Tuning a minibinder against a RelE/ParE family toxin

The surface this binder covered was a pair of helices and the neighbouring strand edge on a bacterial RelE/ParE family toxin from a type II toxin-antitoxin system. It offered a hydrophobic strip bordered by charged, mostly acidic side chains. All structures and binding effects described here were computed, and none was measured.

Target sequence: MRIIWSPLAVDRASEIADYIAQDKPSAAEKWIDTVFSKVEQLKSSPEIGRIVPEIKDSQFRELIYGNYRIIYRIETKQISILTIRHGKQILPINEIRLQA

Starting 78-residue minibinder: QSVPRIKAEPLLRLVKRGERGSKRLSQRIMRHILKQAKEQEDLDEIIREFEKMIAKTKDPEERRQLIELLAEVKRAAQ

Here is the predicted structure of the unmutated complex.
């Protein structure tokens, strides 16, 4: 299956990487590489992420990396990376569903 | 109107964020995105999206940045 990054997910990856780099630049580079590596695993294992409990729709899944949630949707021929959020943030369910 | 799989706007924003923050980090994200798109044979669609945005962009500085990004995407396609 192909991986498609939504505009919001790209923005969030960049924002989070810059935030991490304010404290430790090398951690930001590692964070970027790890996020993309985890997302790559979805090509062969799309259902490896758990169902997003707030949405309760089996198409909407998440990968967990530290305190970050990588929110994605399983579609017919692609996986869409919808957003990345800190685990303590309230998930904007309506915006996420509209993206997909 | 088709829904493009990846738009040019977020990639331009990524470059602009790198100018105000860490250029190295923005470039690292860009490399991952383009590598993935190449592996998925999506680069032709991305090229078309950049061409559409360049045609619509009025700001000369943004237009130059889009043209530079398009050149980078085309090199990745080779």
């Amino acid at each position: 299956m192909r991986i498609i990054w939504s505009p919001l997910a790209v923005d969030r990856a960049s924002e989070i990487a810059d935030y991490i780099a304010q404290d430790k630049p090398s951690a930001a580079e590692k964070w970027i590489d790890t996020v993309f590596s985890k997302v790559e695993q979805l090509k062969s294992s799309p259902e490896i992420g758990r169902i997003v409990p707030e949405i309760k729709d089996s198409q909407f899944r998440e990968l967990i990396y530290g305190n970050y949630r990588i929110i994605y949707r399983i579609e017919t021929k692609q996986i869409s990376i919808l957003t990345i959020r800190h685990g303590k943030q309230i998930l904007p369910i309506n915006e996420i569903r509209l993206q997909a | 109107q088709s829904v493009p799989r990846i738009k040019a706007e977020p990639l331009l924003r990524l470059v602009k964020r790198g100018e105000r923050g860490s250029k190295r980090l923005s470039q690292r994200i860009m490399r991952h995105i383009l590598k993935q798109a190449k592996e998925q044979e999506d680069l032709d669609e991305i090229i078309r999206e950049f061409e559409k945005m360049i045609a619509k962009t009025k700001d000369p500085e943004e237009r130059r940045q889009l043209i530079e990004l398009l050149a980078e995407v085309k090199r990745a396609a080779q």

A script chose the changes. Each mutant was built on, and compared with, the best design so far, called the baseline.

The first mutant changed lysine 7 to arginine in the binder's opening loop, where the lysine had no lasting target contact. In the prediction, this seemed inconsequential for binding. Arginine kept the positive charge and found no steady partner either, so the starting design remained the baseline.

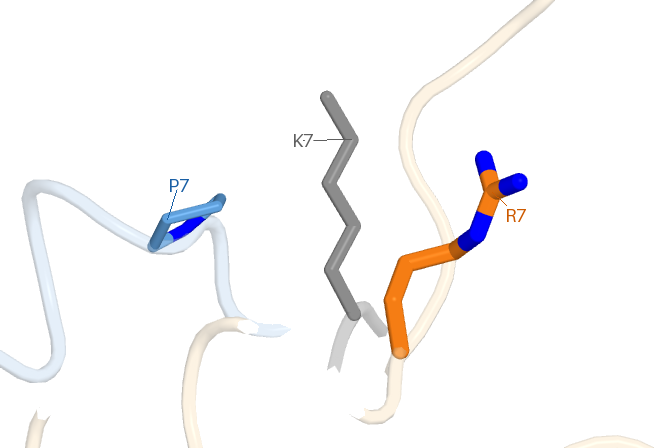
Lysine 7 to arginine near target Pro7, with the old side chain gray, the new one orange and target residues blue. These views use one predicted model apiece and draw its polar contacts as dashes; some don't hold up in repeat predictions, and the text doesn't count them.

Next came arginine 17 to histidine in the binder's first helix. The arginine lay against target Ser14, Glu15 and Asp18, hydrogen bonding to the serine and forming salt bridges with both acids. What the change did to predicted binding was improve it, and His17 joined the baseline. Histidine still rested on target Ser14 and Glu15 and hydrogen bonded to Asp18. A compact ring may have suited this spot because it has less flexibility to lose on binding, while exposed salt bridges often contribute little.

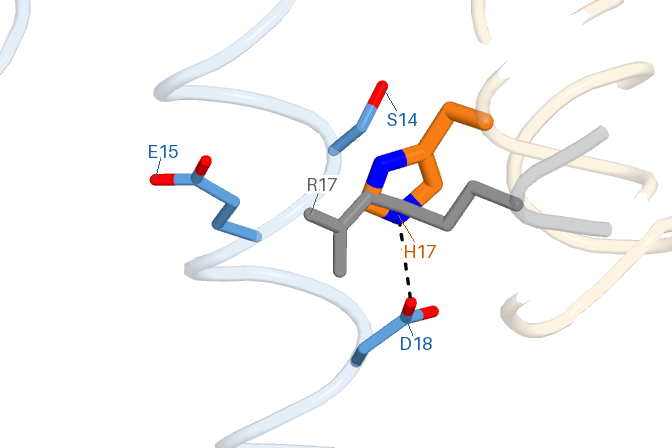
Arginine 17 to histidine, with target Ser14, Glu15 and Asp18.

Isoleucine 29 to threonine altered a second-helix residue nestled among target Ala13, Ser14, Ile32 and Phe36. This mutant was predicted to bind far less tightly than the baseline and was dropped. It could not be placed reliably on the target, so its contacts were unknown. A smaller side chain carrying a hydroxyl probably fitted this largely hydrophobic site poorly.

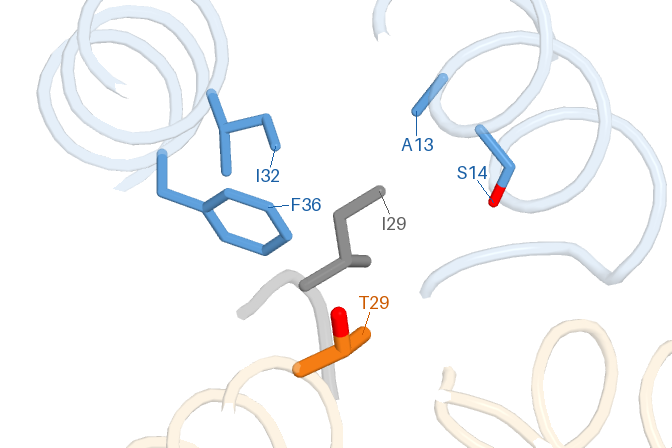
Isoleucine 29 to threonine, laid onto the earlier pose, with target Ala13, Ser14, Ile32 and Phe36.

Lysine 7 to tyrosine came with glutamine 36 to serine. In the current baseline, the lysine touched target Ile4 near the like-charged Arg2, while the second-helix glutamine touched target Ile3 and hydrogen bonded to Trp5. Versus the baseline, the mutant was modelled as an equally good binder and was not kept. Tyrosine retained the Ile4 contact, and serine bonded to target Glu40 and Lys43 instead, perhaps an even trade.

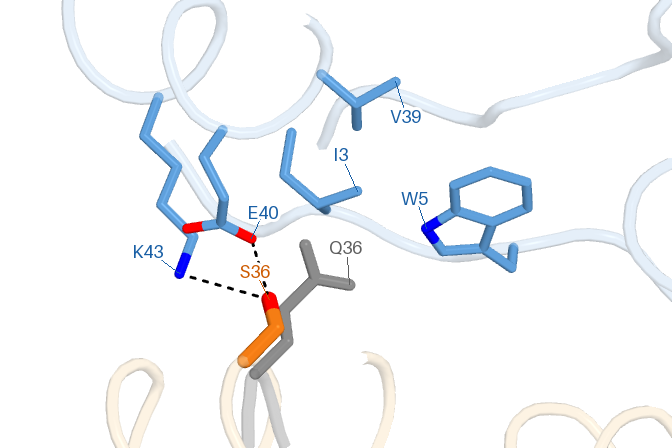
Glutamine 36 to serine, with target Ile3, Trp5, Glu40 and Lys43.

Glutamine 1 to glutamate was paired with arginine 28 to tyrosine. The terminal glutamine had a backbone hydrogen bond to target Arg73, and the second-helix arginine leaned on target Glu29 and Ile32, with salt bridges to Glu29 and Asp33. The mutant bound about equally, by prediction, and the baseline stood. Glutamate had no regular partner. Tyrosine covered the same patch as arginine and hydrogen bonded to Asp33, possibly offsetting the lost charge pairing.

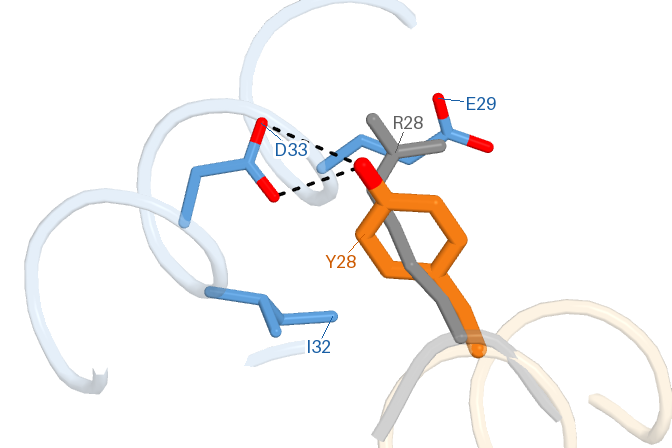
Arginine 28 to tyrosine, with target Glu29, Ile32 and Asp33.

Isoleucine 67 to lysine affected the binder's fourth helix, away from the interface. Probably, going by the model, it left binding just as tight, and it was not retained. Lysine also stayed clear of the target, which would explain the indifference.

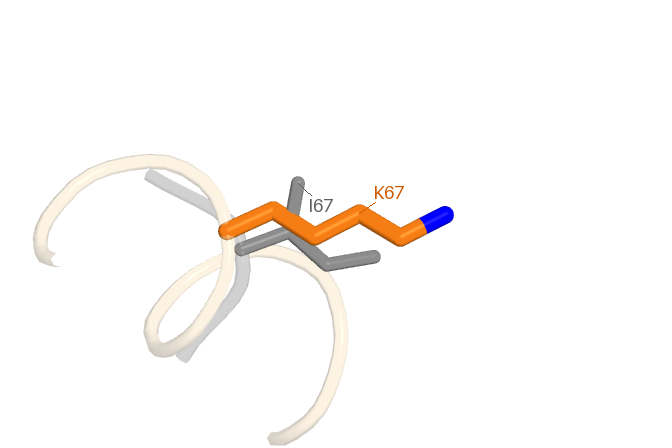
Isoleucine 67 to lysine, with no target residue close enough to draw.

Arginine 13 to serine shortened a first-helix residue that touched target Pro7 and formed a salt bridge with Asp11. Placed in the baseline, it seemed to make no difference to computed binding and was set aside. Serine kept only the Pro7 contact, but binder His17 and Arg20 now engaged target Asp11, which may have compensated.

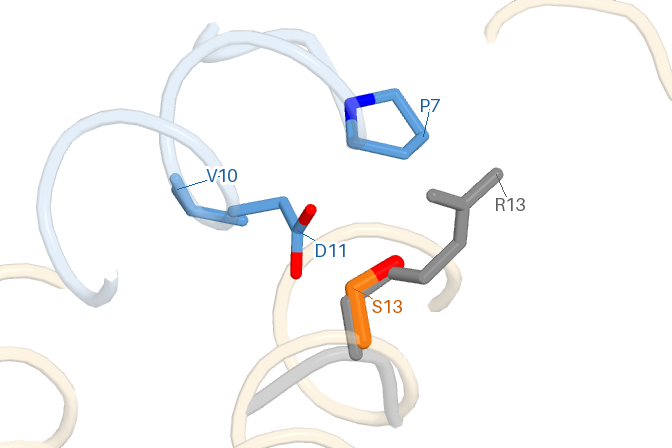
Arginine 13 to serine, with target Pro7, Val10 and Asp11.

Another mutant combined histidine 17 to arginine with leucine 69 to phenylalanine. The histidine contacted target Ser14, Glu15 and Asp18, while the fourth-helix leucine had no stable target contact. The effect on predicted binding was to reduce it greatly, so both were discarded. Arginine lay against Ser14 and Glu15 and formed a salt bridge with Asp18, and phenylalanine stayed off the interface. Undoing the earlier gain likely explained some of the loss, though the bulky ring might also have disturbed the binder's own packing.

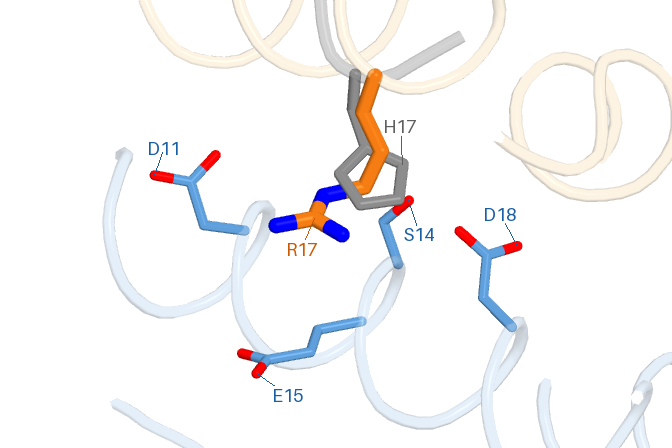
Histidine 17 to arginine, with target Asp11, Ser14, Glu15 and Asp18.

Isoleucine 67 to glutamate put a negative charge at a binder position that had no target partner. This mutant was expected to bind about as tightly as the baseline, which stayed in place. Glutamate made no lasting contact, suggesting that neither charge mattered this far from the target.

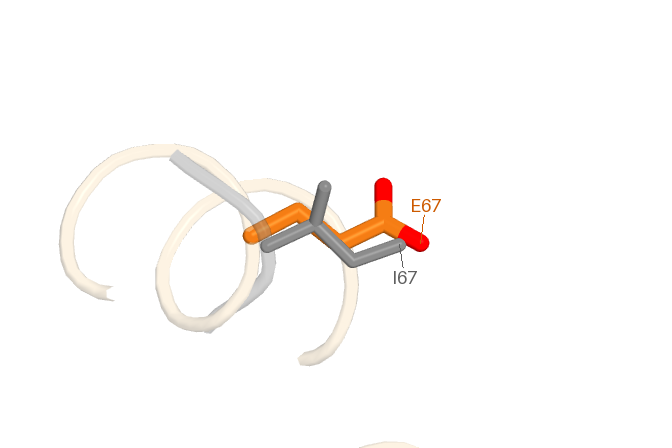
Isoleucine 67 to glutamate, with no target residue within drawing range.

Glutamine 1 to asparagine arrived with glutamine 65 to isoleucine. The former had its backbone bond to target Arg73, and the latter sat off the interface in the fourth helix. Against the baseline, this was a comparable binder in the prediction and was not adopted. Neither new residue held on to the target, so the terminal hydrogen bond appeared dispensable.

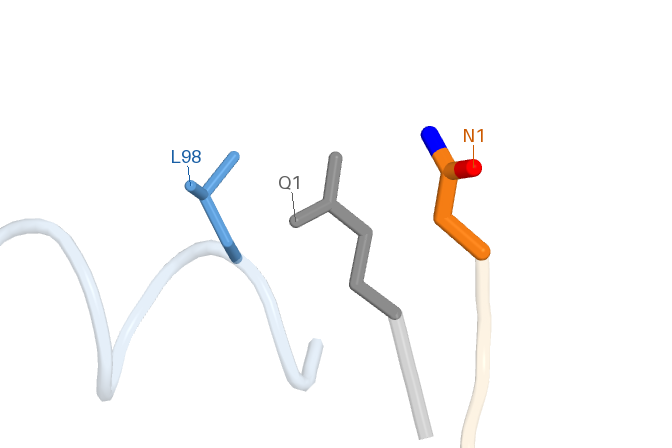
Glutamine 1 to asparagine, with the old binder laid onto the new pose near target Leu98.

Serine 2 to lysine was tried with glutamine 36 to methionine. The loop serine hydrogen bonded to target Glu75, and the glutamine met target Ile3 and Trp5. The mutant bound far worse, according to the model, and was dropped. Lysine found no steady partner, while methionine lay against target Trp5, Val10 and Phe36 with the binder in a different pose. Those hydrophobic contacts may have come at the expense of the original fit, but neither change could be blamed alone.

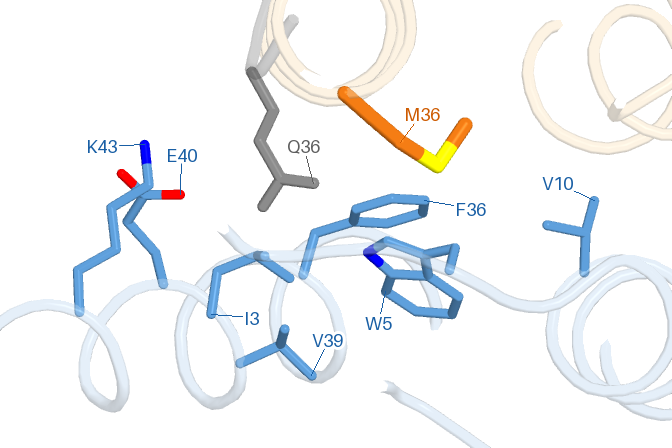
Glutamine 36 to methionine, with target Ile3, Trp5, Val10 and Phe36.

Proline 4 to phenylalanine accompanied glutamine 40 to arginine. The loop proline rested on target Ile4, Trp5 and Ser6. The second-helix glutamine touched target Arg2, Ile3 and Lys43, with backbone-mediated hydrogen bonds to the first two. The pair probably left the binder holding far less tightly, as computed, and was rejected. Phenylalanine reached target Ile4, Ser6, Ser80 and Leu82, but arginine merely lay against target Arg2. Trading hydrogen bonds at the strand edge for a like-charge pairing was a plausible cause, although it was not tested separately.

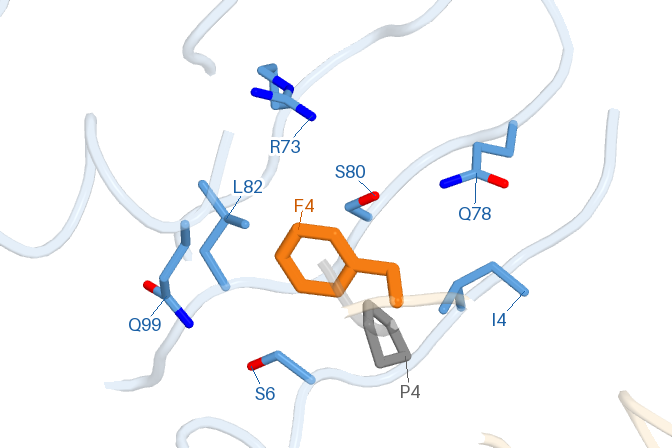
Proline 4 to phenylalanine, with target Ile4, Ser6, Ser80 and Leu82.

Isoleucine 33 to threonine changed a second-helix residue lying on target Trp5 and Phe36. It seemed to have no real consequence for predicted binding, and isoleucine stayed. Threonine only grazed Phe36, so close packing apparently mattered less here than at binder position 29, one turn away.

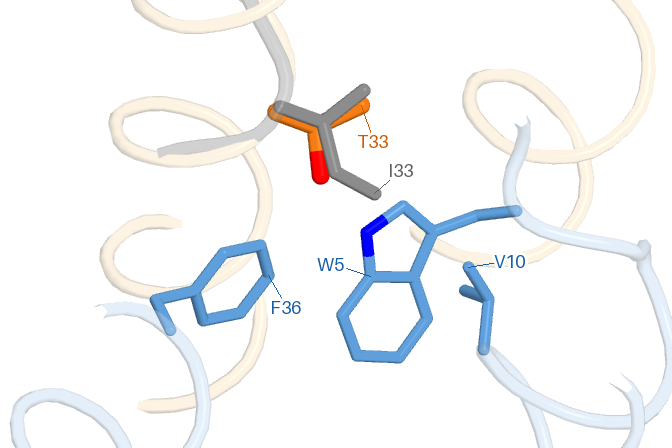
Isoleucine 33 to threonine, with target Trp5, Val10 and Phe36.

Valine 3 to glutamine was combined with aspartate 42 to tryptophan. The loop valine touched target Gln99 and Ala100 and bonded through its backbone to Ser80, while the third-helix aspartate formed a salt bridge with target Arg2. What the pair did to modelled binding was reduce it, so the baseline held. Glutamine lost the valine's contacts, tryptophan settled on target Arg2 and Ile4, and binder Glu45 took over the salt bridge. Either the loosened loop or the bulky ring could have been responsible.

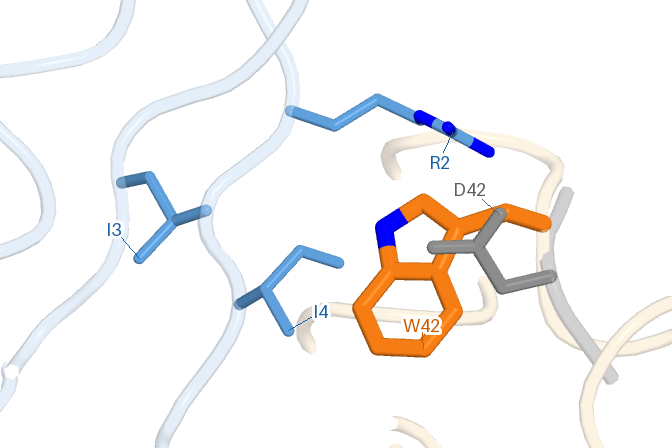
Aspartate 42 to tryptophan, with target Arg2, Ile3 and Ile4.

Serine 2 to tryptophan and glutamine 36 to leucine replaced the hydrogen bond partners of target Glu75 and Trp5, respectively. This mutant was computed to bind about as tightly as the baseline and was not carried forward. Tryptophan made no persistent contact, while leucine kept the glutamine's contact with target Ile3. Both hydrogen bonds were gone, so their loss alone was unlikely to explain the earlier lysine and methionine result.

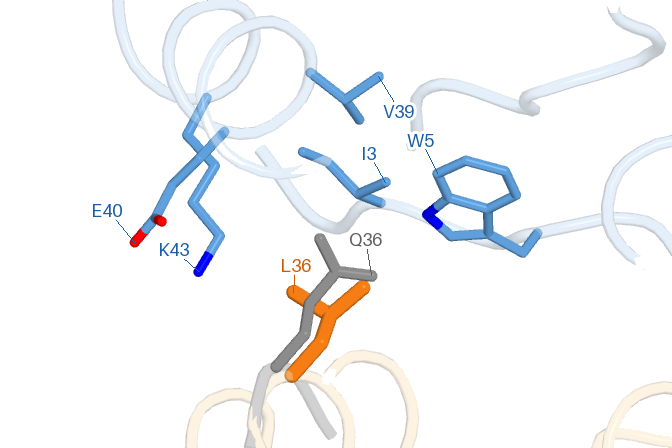
Glutamine 36 to leucine, with target Ile3, Trp5 and Val39.

Leucine 25 to isoleucine reshaped a second-helix residue touching target Ala17, Ala28 and Ile32. Compared with the baseline, the mutant was predicted to be an equally good binder, and leucine remained. Isoleucine touched target Ala17, Ala21 and Ile32, presumably covering a similar amount of hydrophobic surface.

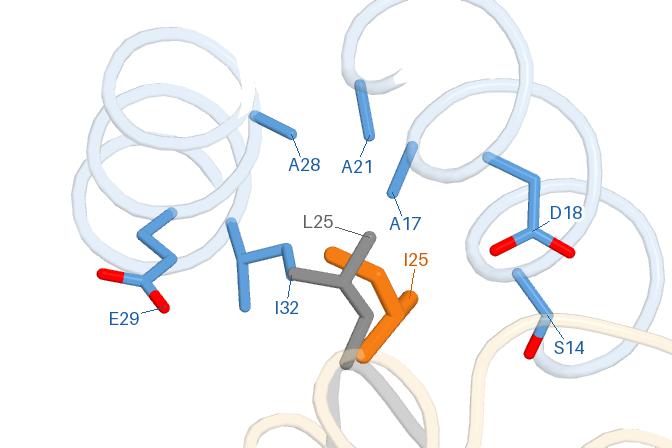
Leucine 25 to isoleucine, with target Ala17, Ala21, Ala28 and Ile32.

Proline 4 to leucine came with aspartate 42 to phenylalanine. The proline lay along target Ile4, Trp5 and Ser6, and the aspartate paired with target Arg2. The mutant bound about equally, the model suggested, and was not kept. Leucine lost hold of the target, while phenylalanine covered target Arg2 and Ile4 and binder Glu45 supplied the salt bridge. An aromatic ring at position 42 thus looked tolerable, at least in this combination.

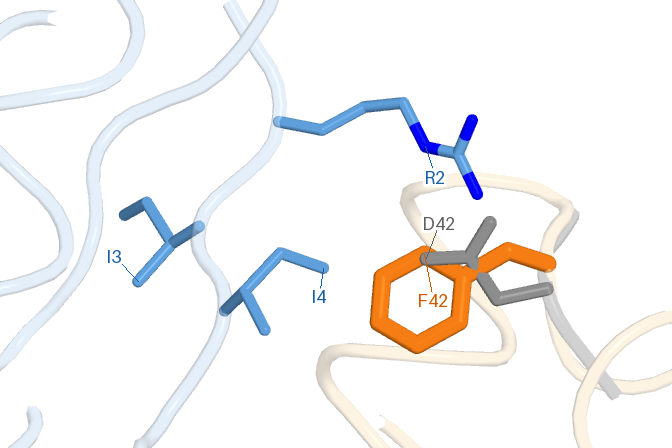
Aspartate 42 to phenylalanine, with target Arg2, Ile3 and Ile4.

Proline 4 to histidine was paired with arginine 13 to glutamate. The proline touched target Ile4, Trp5 and Ser6, while the arginine touched target Pro7 and paired with Asp11. Probably, on the computed evidence, these changes left the binder binding more tightly, and both entered the baseline. Histidine had no steady contact, and glutamate lay against target Pro7, Val10 and Asp11 despite the like charge. Binder Arg5 gained a hydrogen bond to target Ser80, and binder His17 and Arg20 engaged target Asp11. Serine at position 13 had produced those same Asp11 contacts without benefit, so the contacts did not clearly explain the gain, and neither change earned sole credit.

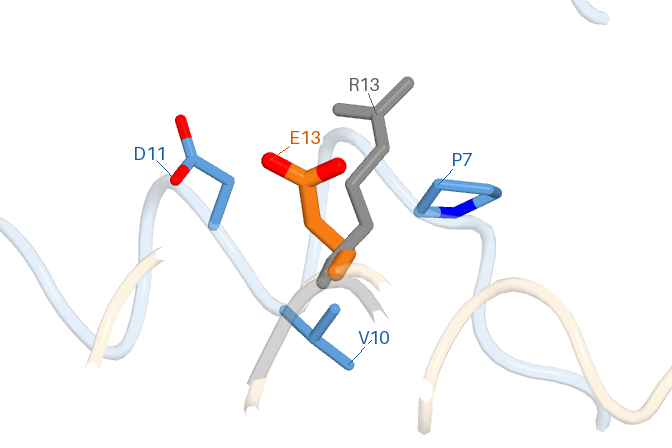
Arginine 13 to glutamate, with target Pro7, Val10 and Asp11.

That mutant was the best design overall, carrying proline 4 to histidine, arginine 13 to glutamate and arginine 17 to histidine. It was predicted to bind far better than the start, with a confidently modelled interface.

Final sequence: QSVHRIKAEPLLELVKHGERGSKRLSQRIMRHILKQAKEQEDLDEIIREFEKMIAKTKDPEERRQLIELLAEVKRAAQ

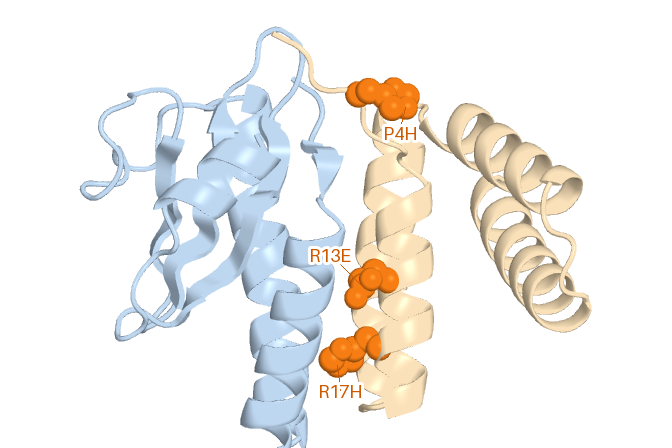
The final complex, with the target pale blue, the binder pale orange and side chains that differ from the start as orange spheres.

The predictions favored a binder helix laying hydrophobic side chains along the target strip around Ile32 and Phe36. Binder Ile29 was the clearest anchor, apparently needing nonpolar bulk, whereas position 25 accepted isoleucine and position 33 tolerated threonine. Beside target Ser14, Glu15 and Asp18, they favored histidine over arginine at binder position 17. Acidic target residues did not always demand a positive partner: binder position 28 accepted tyrosine, and position 13 accepted serine and did best as glutamate alongside His4.

At the target's strand edge, the predictions supported keeping a hydrogen-bonding glutamine at binder position 40, and in the opening loop a small hydrophobic valine at position 3, though both inferences rested on paired changes. Binder position 36 tolerated serine or leucine, and positions 1, 7, 65 and 67 offered no gain with the residues tried. They argued against a small polar residue at binder position 29, against Lys2 combined with Met36, and against restoring Arg17, especially alongside Phe69.